# Reshaping a nanobody against an NFACT RNA-binding domain protein

The target is an NFACT RNA-binding domain-containing protein from a viral metagenome.

Target sequence: MKTENVYINALKKEIVFYIGQNQTENFEIIDKCTINDLWFHANNISSCHVVCKLPDKFSKKEMHYIIKVDALLCKNNTNKLKSIKNVEIMYTYIKNIVKTELPGCVISQNTKTIIC

Starting nanobody, numbered sequentially along the chain: DVQLVESGGGSVQAGGSLRLSCAASGKDLSRYAFGWFRQAPGKEREGVAAGSGSFRNAYYADSVKGRFTVSLDNAENTVYLQMNSLKPEDTALYYCAAVRMRPNGHVQIKGFDYWGQGTQVTVSS

The predicted pose of the binder on its target:
Amino acid sequence: MKTENVYINALKKEIVFYIGQNQTENFEIIDKCTINDLWFHANNISSCHVVCKLPDKFSKKEMHYIIKVDALLCKNNTNKLKSIKNVEIMYTYIKNIVKTELPGCVISQNTKTIIC
Amino acid sequence: DVQLVESGGGSVQAGGSLRLSCAASGKDLSRYAFGWFRQAPGKEREGVAAGSGSFRNAYYADSVKGRFTVSLDNAENTVYLQMNSLKPEDTALYYCAAVRMRPNGHVQIKGFDYWGQGTQVTVSS
Repeated sequence: MKTENVYINALKKEIVFYIGQNQTENFEIIDKCTINDLWFHANNISSCHVVCKLPDKFSKKEMHYIIKVDALLCKNNTNKLKSIKNVEIMYTYIKNIVKTELPGCVISQNTKTIIC
Repeated sequence: DVQLVESGGGSVQAGGSLRLSCAASGKDLSRYAFGWFRQAPGKEREGVAAGSGSFRNAYYADSVKGRFTVSLDNAENTVYLQMNSLKPEDTALYYCAAVRMRPNGHVQIKGFDYWGQGTQVTVSS
């Protein structure tokens, strides 16, 4: 798996992001986070999965920055998508996903999207 | 490319149990996620339970957790919904549904593609 540490000025903290680079890692990174952390995937197409550990407290603006970084990581680490404008990335809390028996595939609910 | 036939609906008193069956046919059934959905009169259809393979990890709606169990009989290609401790609120038309999964993909509960005709469950007080 790929680990990215991104300093977010609004938080004055480094936030840890995990990026799955294959079917096994896309499941493993989910286990590095808790049910209240975020999970990211390209909408309607196979992609790498990205998760991040949320800080205990943050503002709405800080949450938006974290979501934007996750979405860009998901896009930029998916070869089919990194050169495409206006890619739709979906996200939800880890509590809203269930691993299937098809490697790297999850069932999701209560998803939101961001364009990047 | 998947056909689904539900059975096992009927009428039952509150507190009772029913088991719904969904016979699946088609090619490459192991590549599909399956789920149970229900629609009560005047309400939107909602996901009840969903999963794949052995259903070790299954989605359940909050309203049915601990009372309903989804499972698969591989030999018969049949998905079951065991419904226990039934309440009048569980009265609905129940549908079996399927969707093709992709490696490293995702399946949204609202995104199932193949549907059965439905089987009625009526729970009286």

Every structure and outcome here comes from computer prediction, with nothing measured in an assay.

## 1. Positions 59 and 105

The first variant changes Y to K at position 59 and G to A at position 105. The binder's Y59, in CDR2, rests against target Q109 and hydrogen-bonds to it, while G105, in CDR3, pairs backbones with target V106. Does the variant outperform the starting design?

No, predicted binding is far worse, and no reliable complex emerges. Losing the aromatic ring or crowding the glycine site could each be responsible. The starting sequence remains the working design.

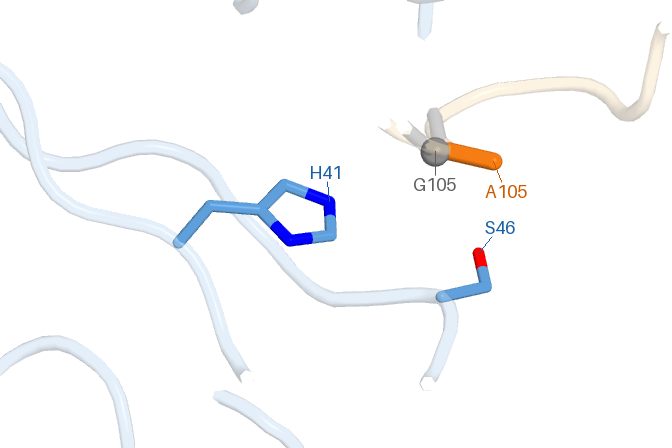
G to A at position 105 near target H41 and S46, with the old side chain gray, the new one orange and target residues blue. Throughout, dashed lines are the polar contacts of just the one model drawn; the description keeps to bonds found in a majority of the models.

## 2. Positions 51 and 58

Next come G to T at position 51 and A to V at position 58. These small CDR2 residues only graze target I107 and V98, respectively. Is this a better binder, a worse one or an equivalent?

A much worse one, by prediction, with no dependable placement on the target. Both replacements branch close to the backbone and may need more room than is available.

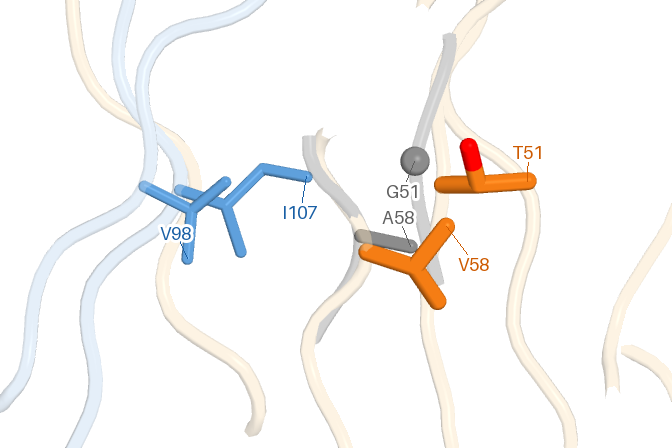
G to T at position 51 and A to V at position 58, with target V98 and I107.

## 3. Positions 31 and 107

This variant has R to D at position 31 and V to T at position 107. In CDR1, R31 brushes target L102. In CDR3, V107 forms backbone hydrogen bonds with target V106 and S108, like a neighboring strand in a sheet. How does binding look?

Poor: it is predicted to deteriorate. The binder's T107 keeps the pairing, while D31 makes no lasting contact. The cost may lie in the charge reversal or in placing a hydroxyl beside a hydrophobic strand.

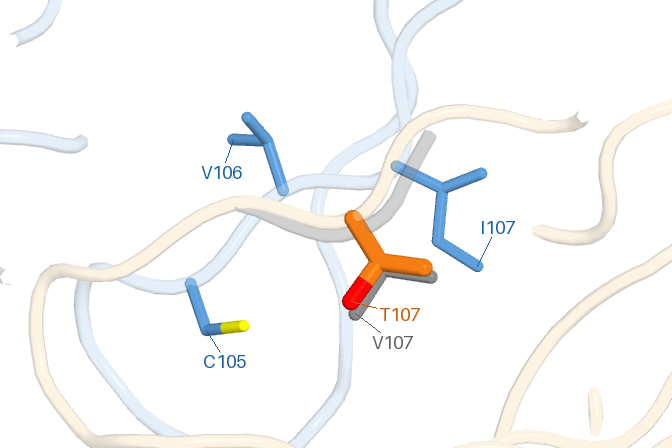
V to T at position 107, with target C105, V106 and I107.

## 4. Positions 58 and 108

Here the mutations are A to S at position 58 and Q to Y at position 108. The binder's A58 lightly contacts target V98, and its Q108 hydrogen-bonds to target T111. Do they improve, impair or maintain binding?

They likely impair it. S58 still skims target V98. Y108 lies against target Q109 and T111 without the hydrogen bond, and the binder's I109 shifts from target I107 to Q109. The added packing may not repay the lost polar contact.

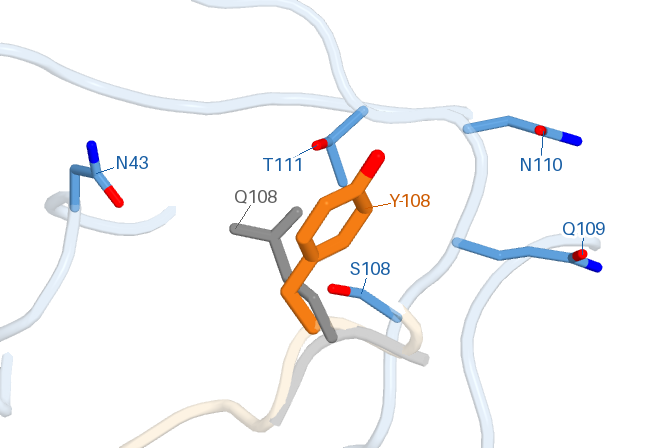
Q to Y at position 108, with target N43, S108, Q109, N110 and T111.

## 5. Positions 101 and 104

Two CDR3 side chains shrink: M to A at position 101 and N to G at position 104. The binder's M101 nestles against target T100, L102 and C105. Its N104 leans on Q23 and hydrogen-bonds to N26 in a target helix, with backbone bonds to target H41, S47, P103 and G104. Does this beat the working design?

No, it is predicted to underperform. A101 hardly reaches target L102 and C105. G104 of the binder bonds to target H49 and P103 but loses the helix, and the binder's P103 lets go of target S46 and L102. Both truncations plausibly remove useful contact.

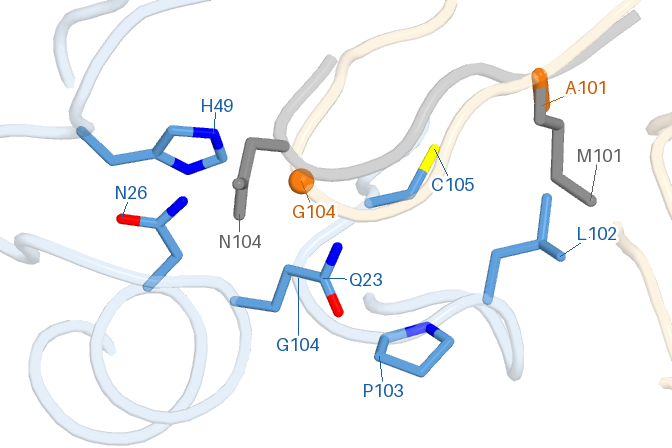
N to G at position 104 and M to A at position 101, with target Q23, N26, H49, L102 and C105.

## 6. Positions 52 and 59

Now take S to F at position 52 with Y to R at position 59. The binder's S52 hydrogen-bonds to the backbone of target E101, and Y59 engages target Q109. Better, worse or equivalent?

Far worse in the prediction, which cannot settle on a bound arrangement. Phenylalanine adds bulk and lacks serine's hydroxyl, while arginine replaces a rigid ring with a flexible charge. Either could unseat CDR2.

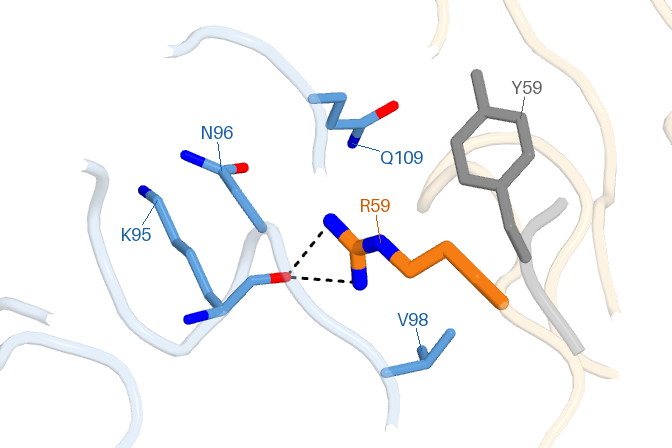
Y to R at position 59, with target K95, N96, V98 and Q109.

## 7. Positions 54 and 104

This pair is S to L at position 54 and N to F at position 104. The binder's S54 hydrogen-bonds to target E101 through both backbone and side chain, and N104 holds its polar network around target N26. What is the outlook for binding?

Unfavorable, with weaker binding predicted. L54 merely grazes target E101. F104 lies against target N22 and Q23, keeping only the hydrogen bond to H41. Hydrophobic side chains seem poorly matched to these polar partners, though their separate costs are unknown.

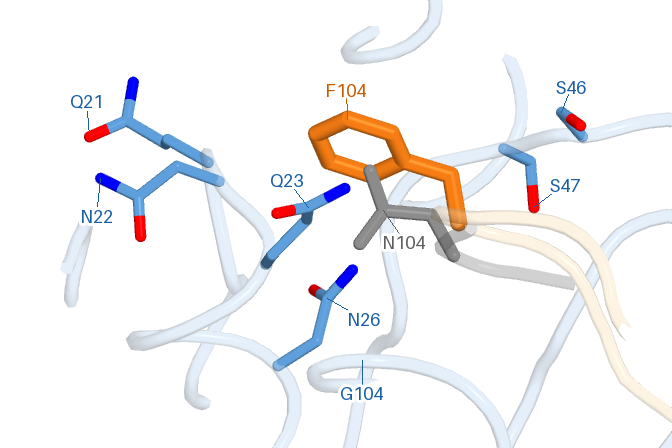
N to F at position 104, with target N22, Q23, N26, S46 and S47.

## 8. Position 51

The sole mutation is G to E at position 51, where the binder's glycine just reaches target I107. Should binding improve, decline or hold?

It is expected to decline sharply, and no trustworthy complex forms. With threonine also present in a poorly ranked variant, the likely explanation is that this site has little room for a side chain.

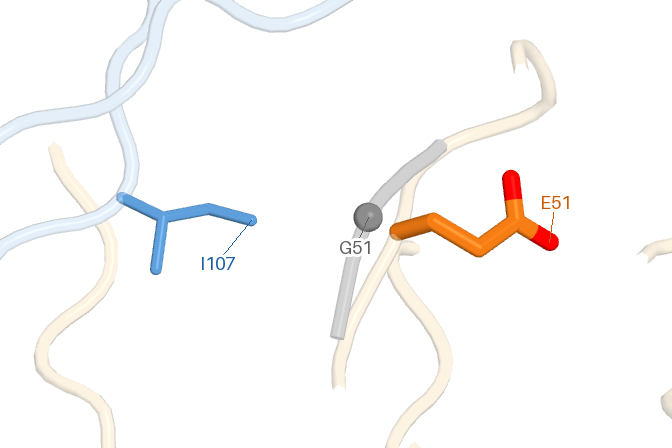
G to E at position 51, with target I107.

## 9. Position 105

This variant changes G to L at position 105, the binder residue whose backbone pairs with target V106. Does it outperform the working design?

No, it falls far behind in predicted binding. L105 finds target I45 but gives up the pairing, and the binder's N104 loses its backbone bond to target P103. Glycine's small size and conformational freedom probably let CDR3 lie close against the target strand.

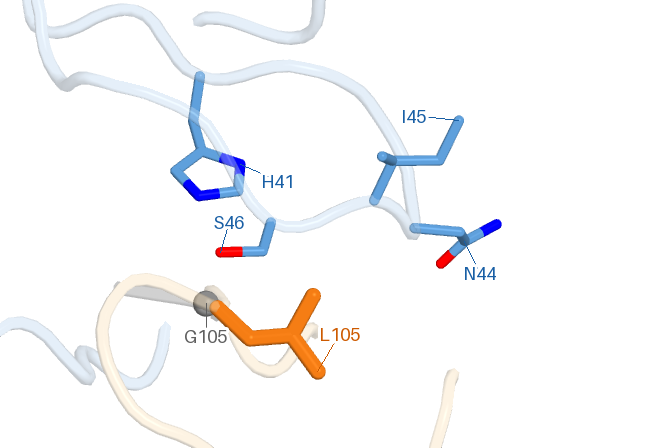
G to L at position 105, with target H41, N44, I45 and S46.

## 10. Positions 58 and 106

Next are A to Y at position 58 and H to N at position 106. The binder's A58 brushes target V98, while H106 sits against W39, H41 and M90 on the target's strands. Is the result a better, worse or equivalent binder?

A better one, as modelled, and it becomes the working design. Y58 still only skims target V98. N106 keeps histidine's contacts, reaches target V106 and hydrogen-bonds to target S108. The binder's V107 and I109 also gain contact with target I107 and Q109, respectively. The compact amide may fit more snugly, though this pair cannot assign the credit.

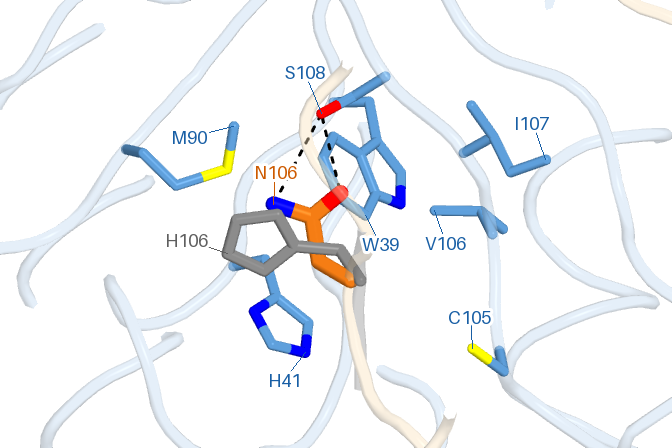
H to N at position 106, with target W39, H41, M90, V106 and S108.

## 11. Positions 58 and 104

Consider Y to E at position 58 with N to Y at position 104. The binder's Y58 lies at the fringe of target V98, and N104 bonds to target N26, H41, S47 and P103. How does this look for binding?

Very poor, with a large predicted drop. E58 remains peripheral. Y104 rests on target N22 and Q23 and makes backbone bonds to H41, S47 and H49, but loses N26 and P103. Every replacement of asparagine so far forfeits the N26 bond, which suggests it matters, although the new charge at position 58 may contribute.

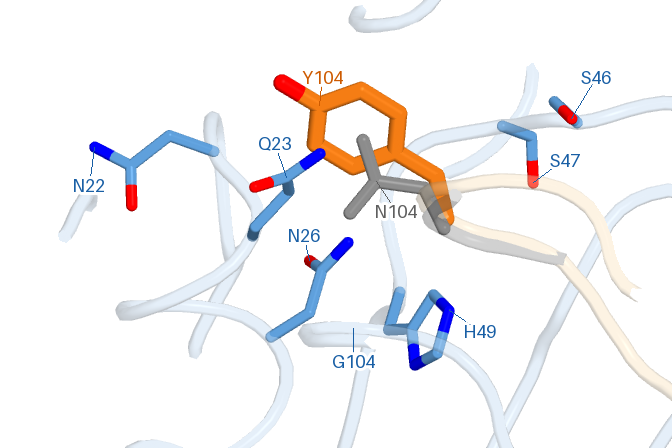
N to Y at position 104, with target N22, Q23, N26, S47 and H49.

## 12. Positions 55 and 105

The mutations here are F to A at position 55 and G to P at position 105. In CDR2, F55 lightly touches target E101, and in CDR3, G105 pairs with target V106. Is binding improved, impaired or maintained?

Likely impaired, and severely: the prediction finds no convincing way to dock the nanobody. Proline restricts the backbone and has no amide hydrogen to donate, a plausible problem at this glycine. The effect of losing F55 cannot be separated.

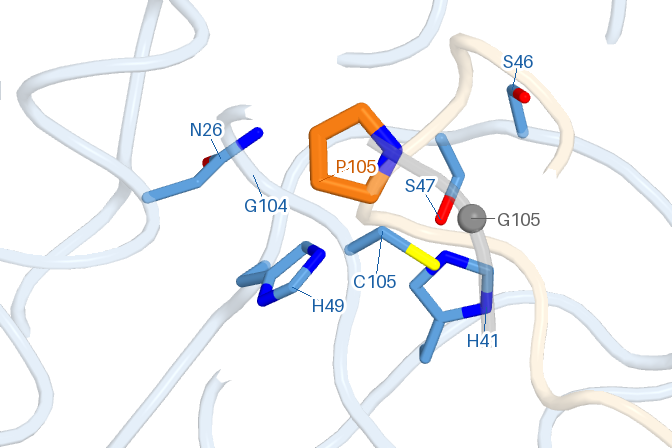
G to P at position 105, laid onto the earlier design's pose, with target H41, S46, S47, G104 and C105.

## 13. Position 102

This variant makes one CDR3 change, R to Y at position 102. The arginine has only glancing contact with target S46, L102 and C105. Does tyrosine outperform it?

Yes, predicted binding improves, and the mutation joins the working design. Y102 grazes the same residues, so the contacts do not explain the gain. A less flexible, uncharged side chain may simply suit this edge of the interface.

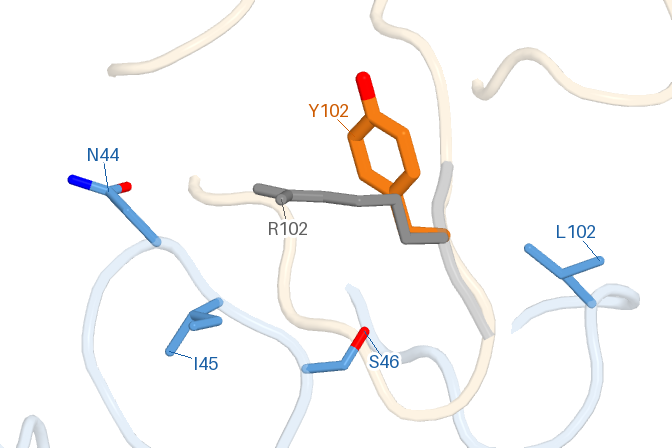
R to Y at position 102, with target N44, I45, S46 and L102.

## 14. Position 53

Next is G to P at position 53, a CDR2 residue that brushes target E101. Better binder, worse binder or equivalent?

Worse, according to the prediction. P53 still brushes target E101, but the binder's S52 trades its bond to that residue's backbone for one to its side chain and settles against target T100. Proline probably bends the loop away from its preferred shape.

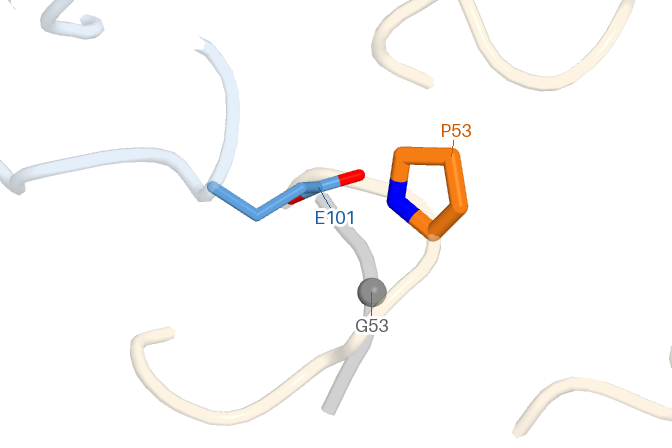
G to P at position 53, with target E101.

## 15. Position 52

Here the change is S to K at position 52, where the binder's serine hydrogen-bonds to the backbone of target E101. How are the prospects for binding?

Bad: the predicted loss is large. Despite the nearby negative charge, K52 only skims target T100, E101 and L102. CDR3 loosens too, losing contacts from M101 to target L102, N104 to target S47 and V107 to target I107. Lysine is probably too long for a site that suits a short hydroxyl.

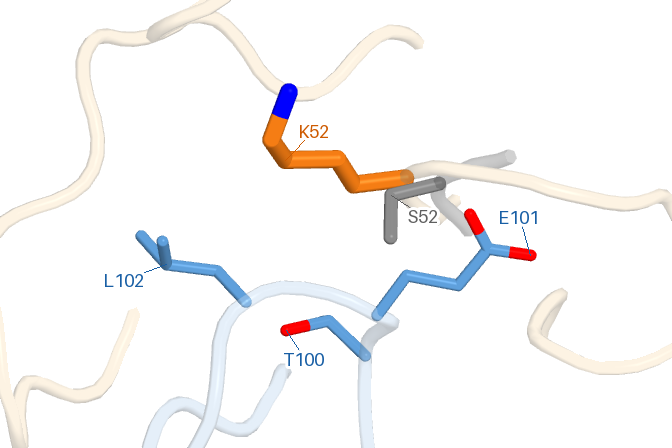
S to K at position 52, with target T100, E101 and L102.

## 16. Positions 28 and 109

This variant combines D to G at position 28 with I to L at position 109. D28, in CDR1, has no persistent target contact. I109, in CDR3, lies against target I107 and Q109 and pairs backbones with target S108. Will binding rise, fall or hold?

It is expected to hold about level, so the working design is unchanged. G28 stays clear of the target. L109 loses target I107 but keeps Q109 and the backbone pairing, apparently enough for this conservative swap.

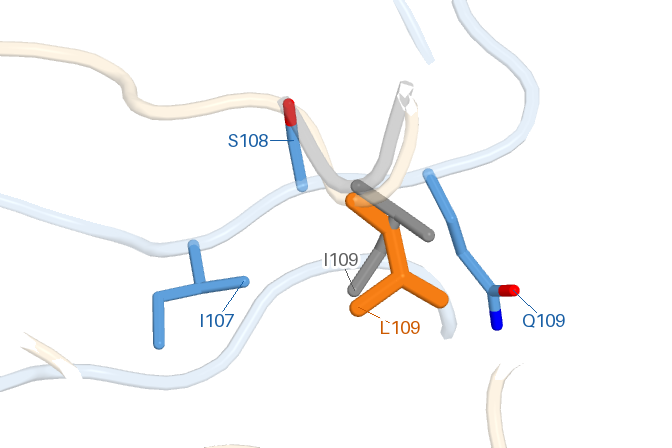
I to L at position 109, with target I107, S108 and Q109.

## 17. Positions 58 and 101

Now come Y to A at position 58, restoring the original residue, and M to L at position 101. The binder's Y58 has by now no stable target contact, while M101 rests on target T100, L102 and C105. Does this outperform the working design?

Yes, it is predicted to bind better, and both mutations are kept. A58 grazes target V98, and L101 retains methionine's partners. The contacts offer no clear explanation, though leucine may fill the same patch with less flexibility. Tyrosine at position 58 appears dispensable.

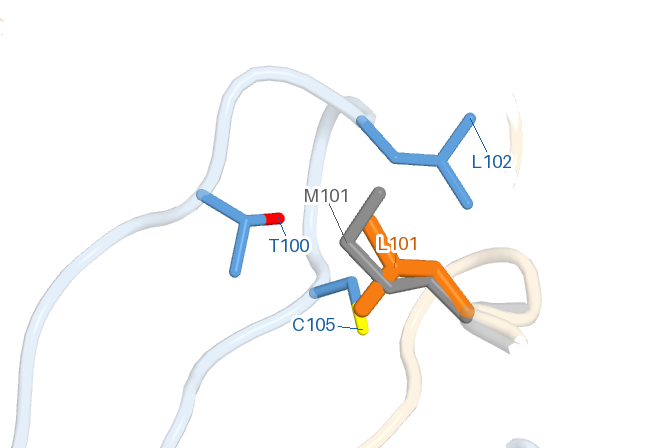
M to L at position 101, with target T100, L102 and C105.

## 18. Positions 52 and 105

This pair is S to R at position 52 and G to N at position 105. The binder's S52 bonds to the backbone of target E101, and G105 now pairs with both target G104 and V106. Is it better, worse or equivalent?

Much worse, as predicted by the model. R52 keeps the hydrogen bond and adds contact with target L102, while N105 pairs only with target V106. The binder's Y102 loses contact with target I45 and S46, and its V107 with target I107. Extra bulk at either site may push CDR3 out of place.

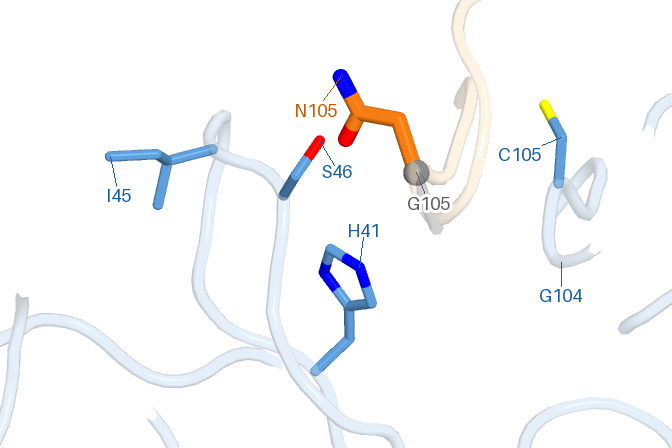
G to N at position 105, with target H41, I45, S46, G104 and C105.

## What this target wants

The best design is variant 17, with a confidently modelled interface and far better predicted binding than the start. It carries M to L at position 101, R to Y at position 102 and H to N at position 106.

Final sequence: DVQLVESGGGSVQAGGSLRLSCAASGKDLSRYAFGWFRQAPGKEREGVAAGSGSFRNAYYADSVKGRFTVSLDNAENTVYLQMNSLKPEDTALYYCAAVRLYPNGNVQIKGFDYWGQGTQVTVSS

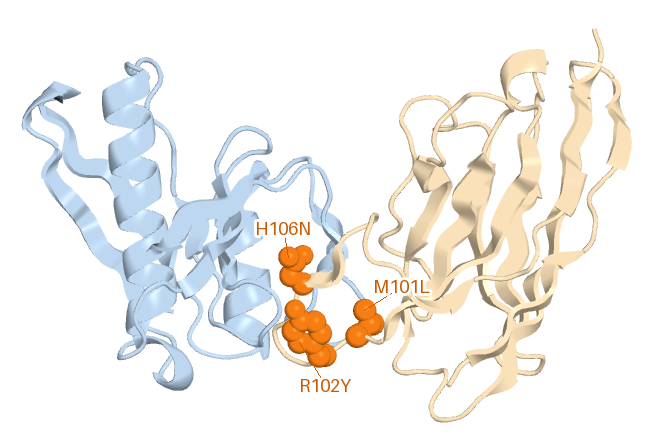
The final complex, with the target pale blue, the binder pale orange and side chains that differ from the start as orange spheres.

The predictions favor a CDR3 that pairs like a strand with target V106 to S108, through binder positions 105, 107 and 109. Glycine suits position 105, valine 107, and isoleucine or leucine 109. Around that pairing, they favor leucine at binder position 101 against target T100, L102 and C105, and tyrosine at 102 beside target I45 and S46. Amides suit the polar sites: asparagine at 104 for target N26, asparagine at 106 for target S108, and glutamine at 108 for target T111.

In CDR2, they favor serines at positions 52 and 54 for target E101, glycines at 51 and 53, and tyrosine at 59 for target Q109. The preferences at binder positions 54, 59, 101, 104 and 106 to 109 are less certain because they come from paired mutations.

The clearest things to avoid, on these predictions, are added bulk at binder positions 51, 52 and 105, proline at 53, and swaps that trade a well-placed hydrogen bond for a larger side chain.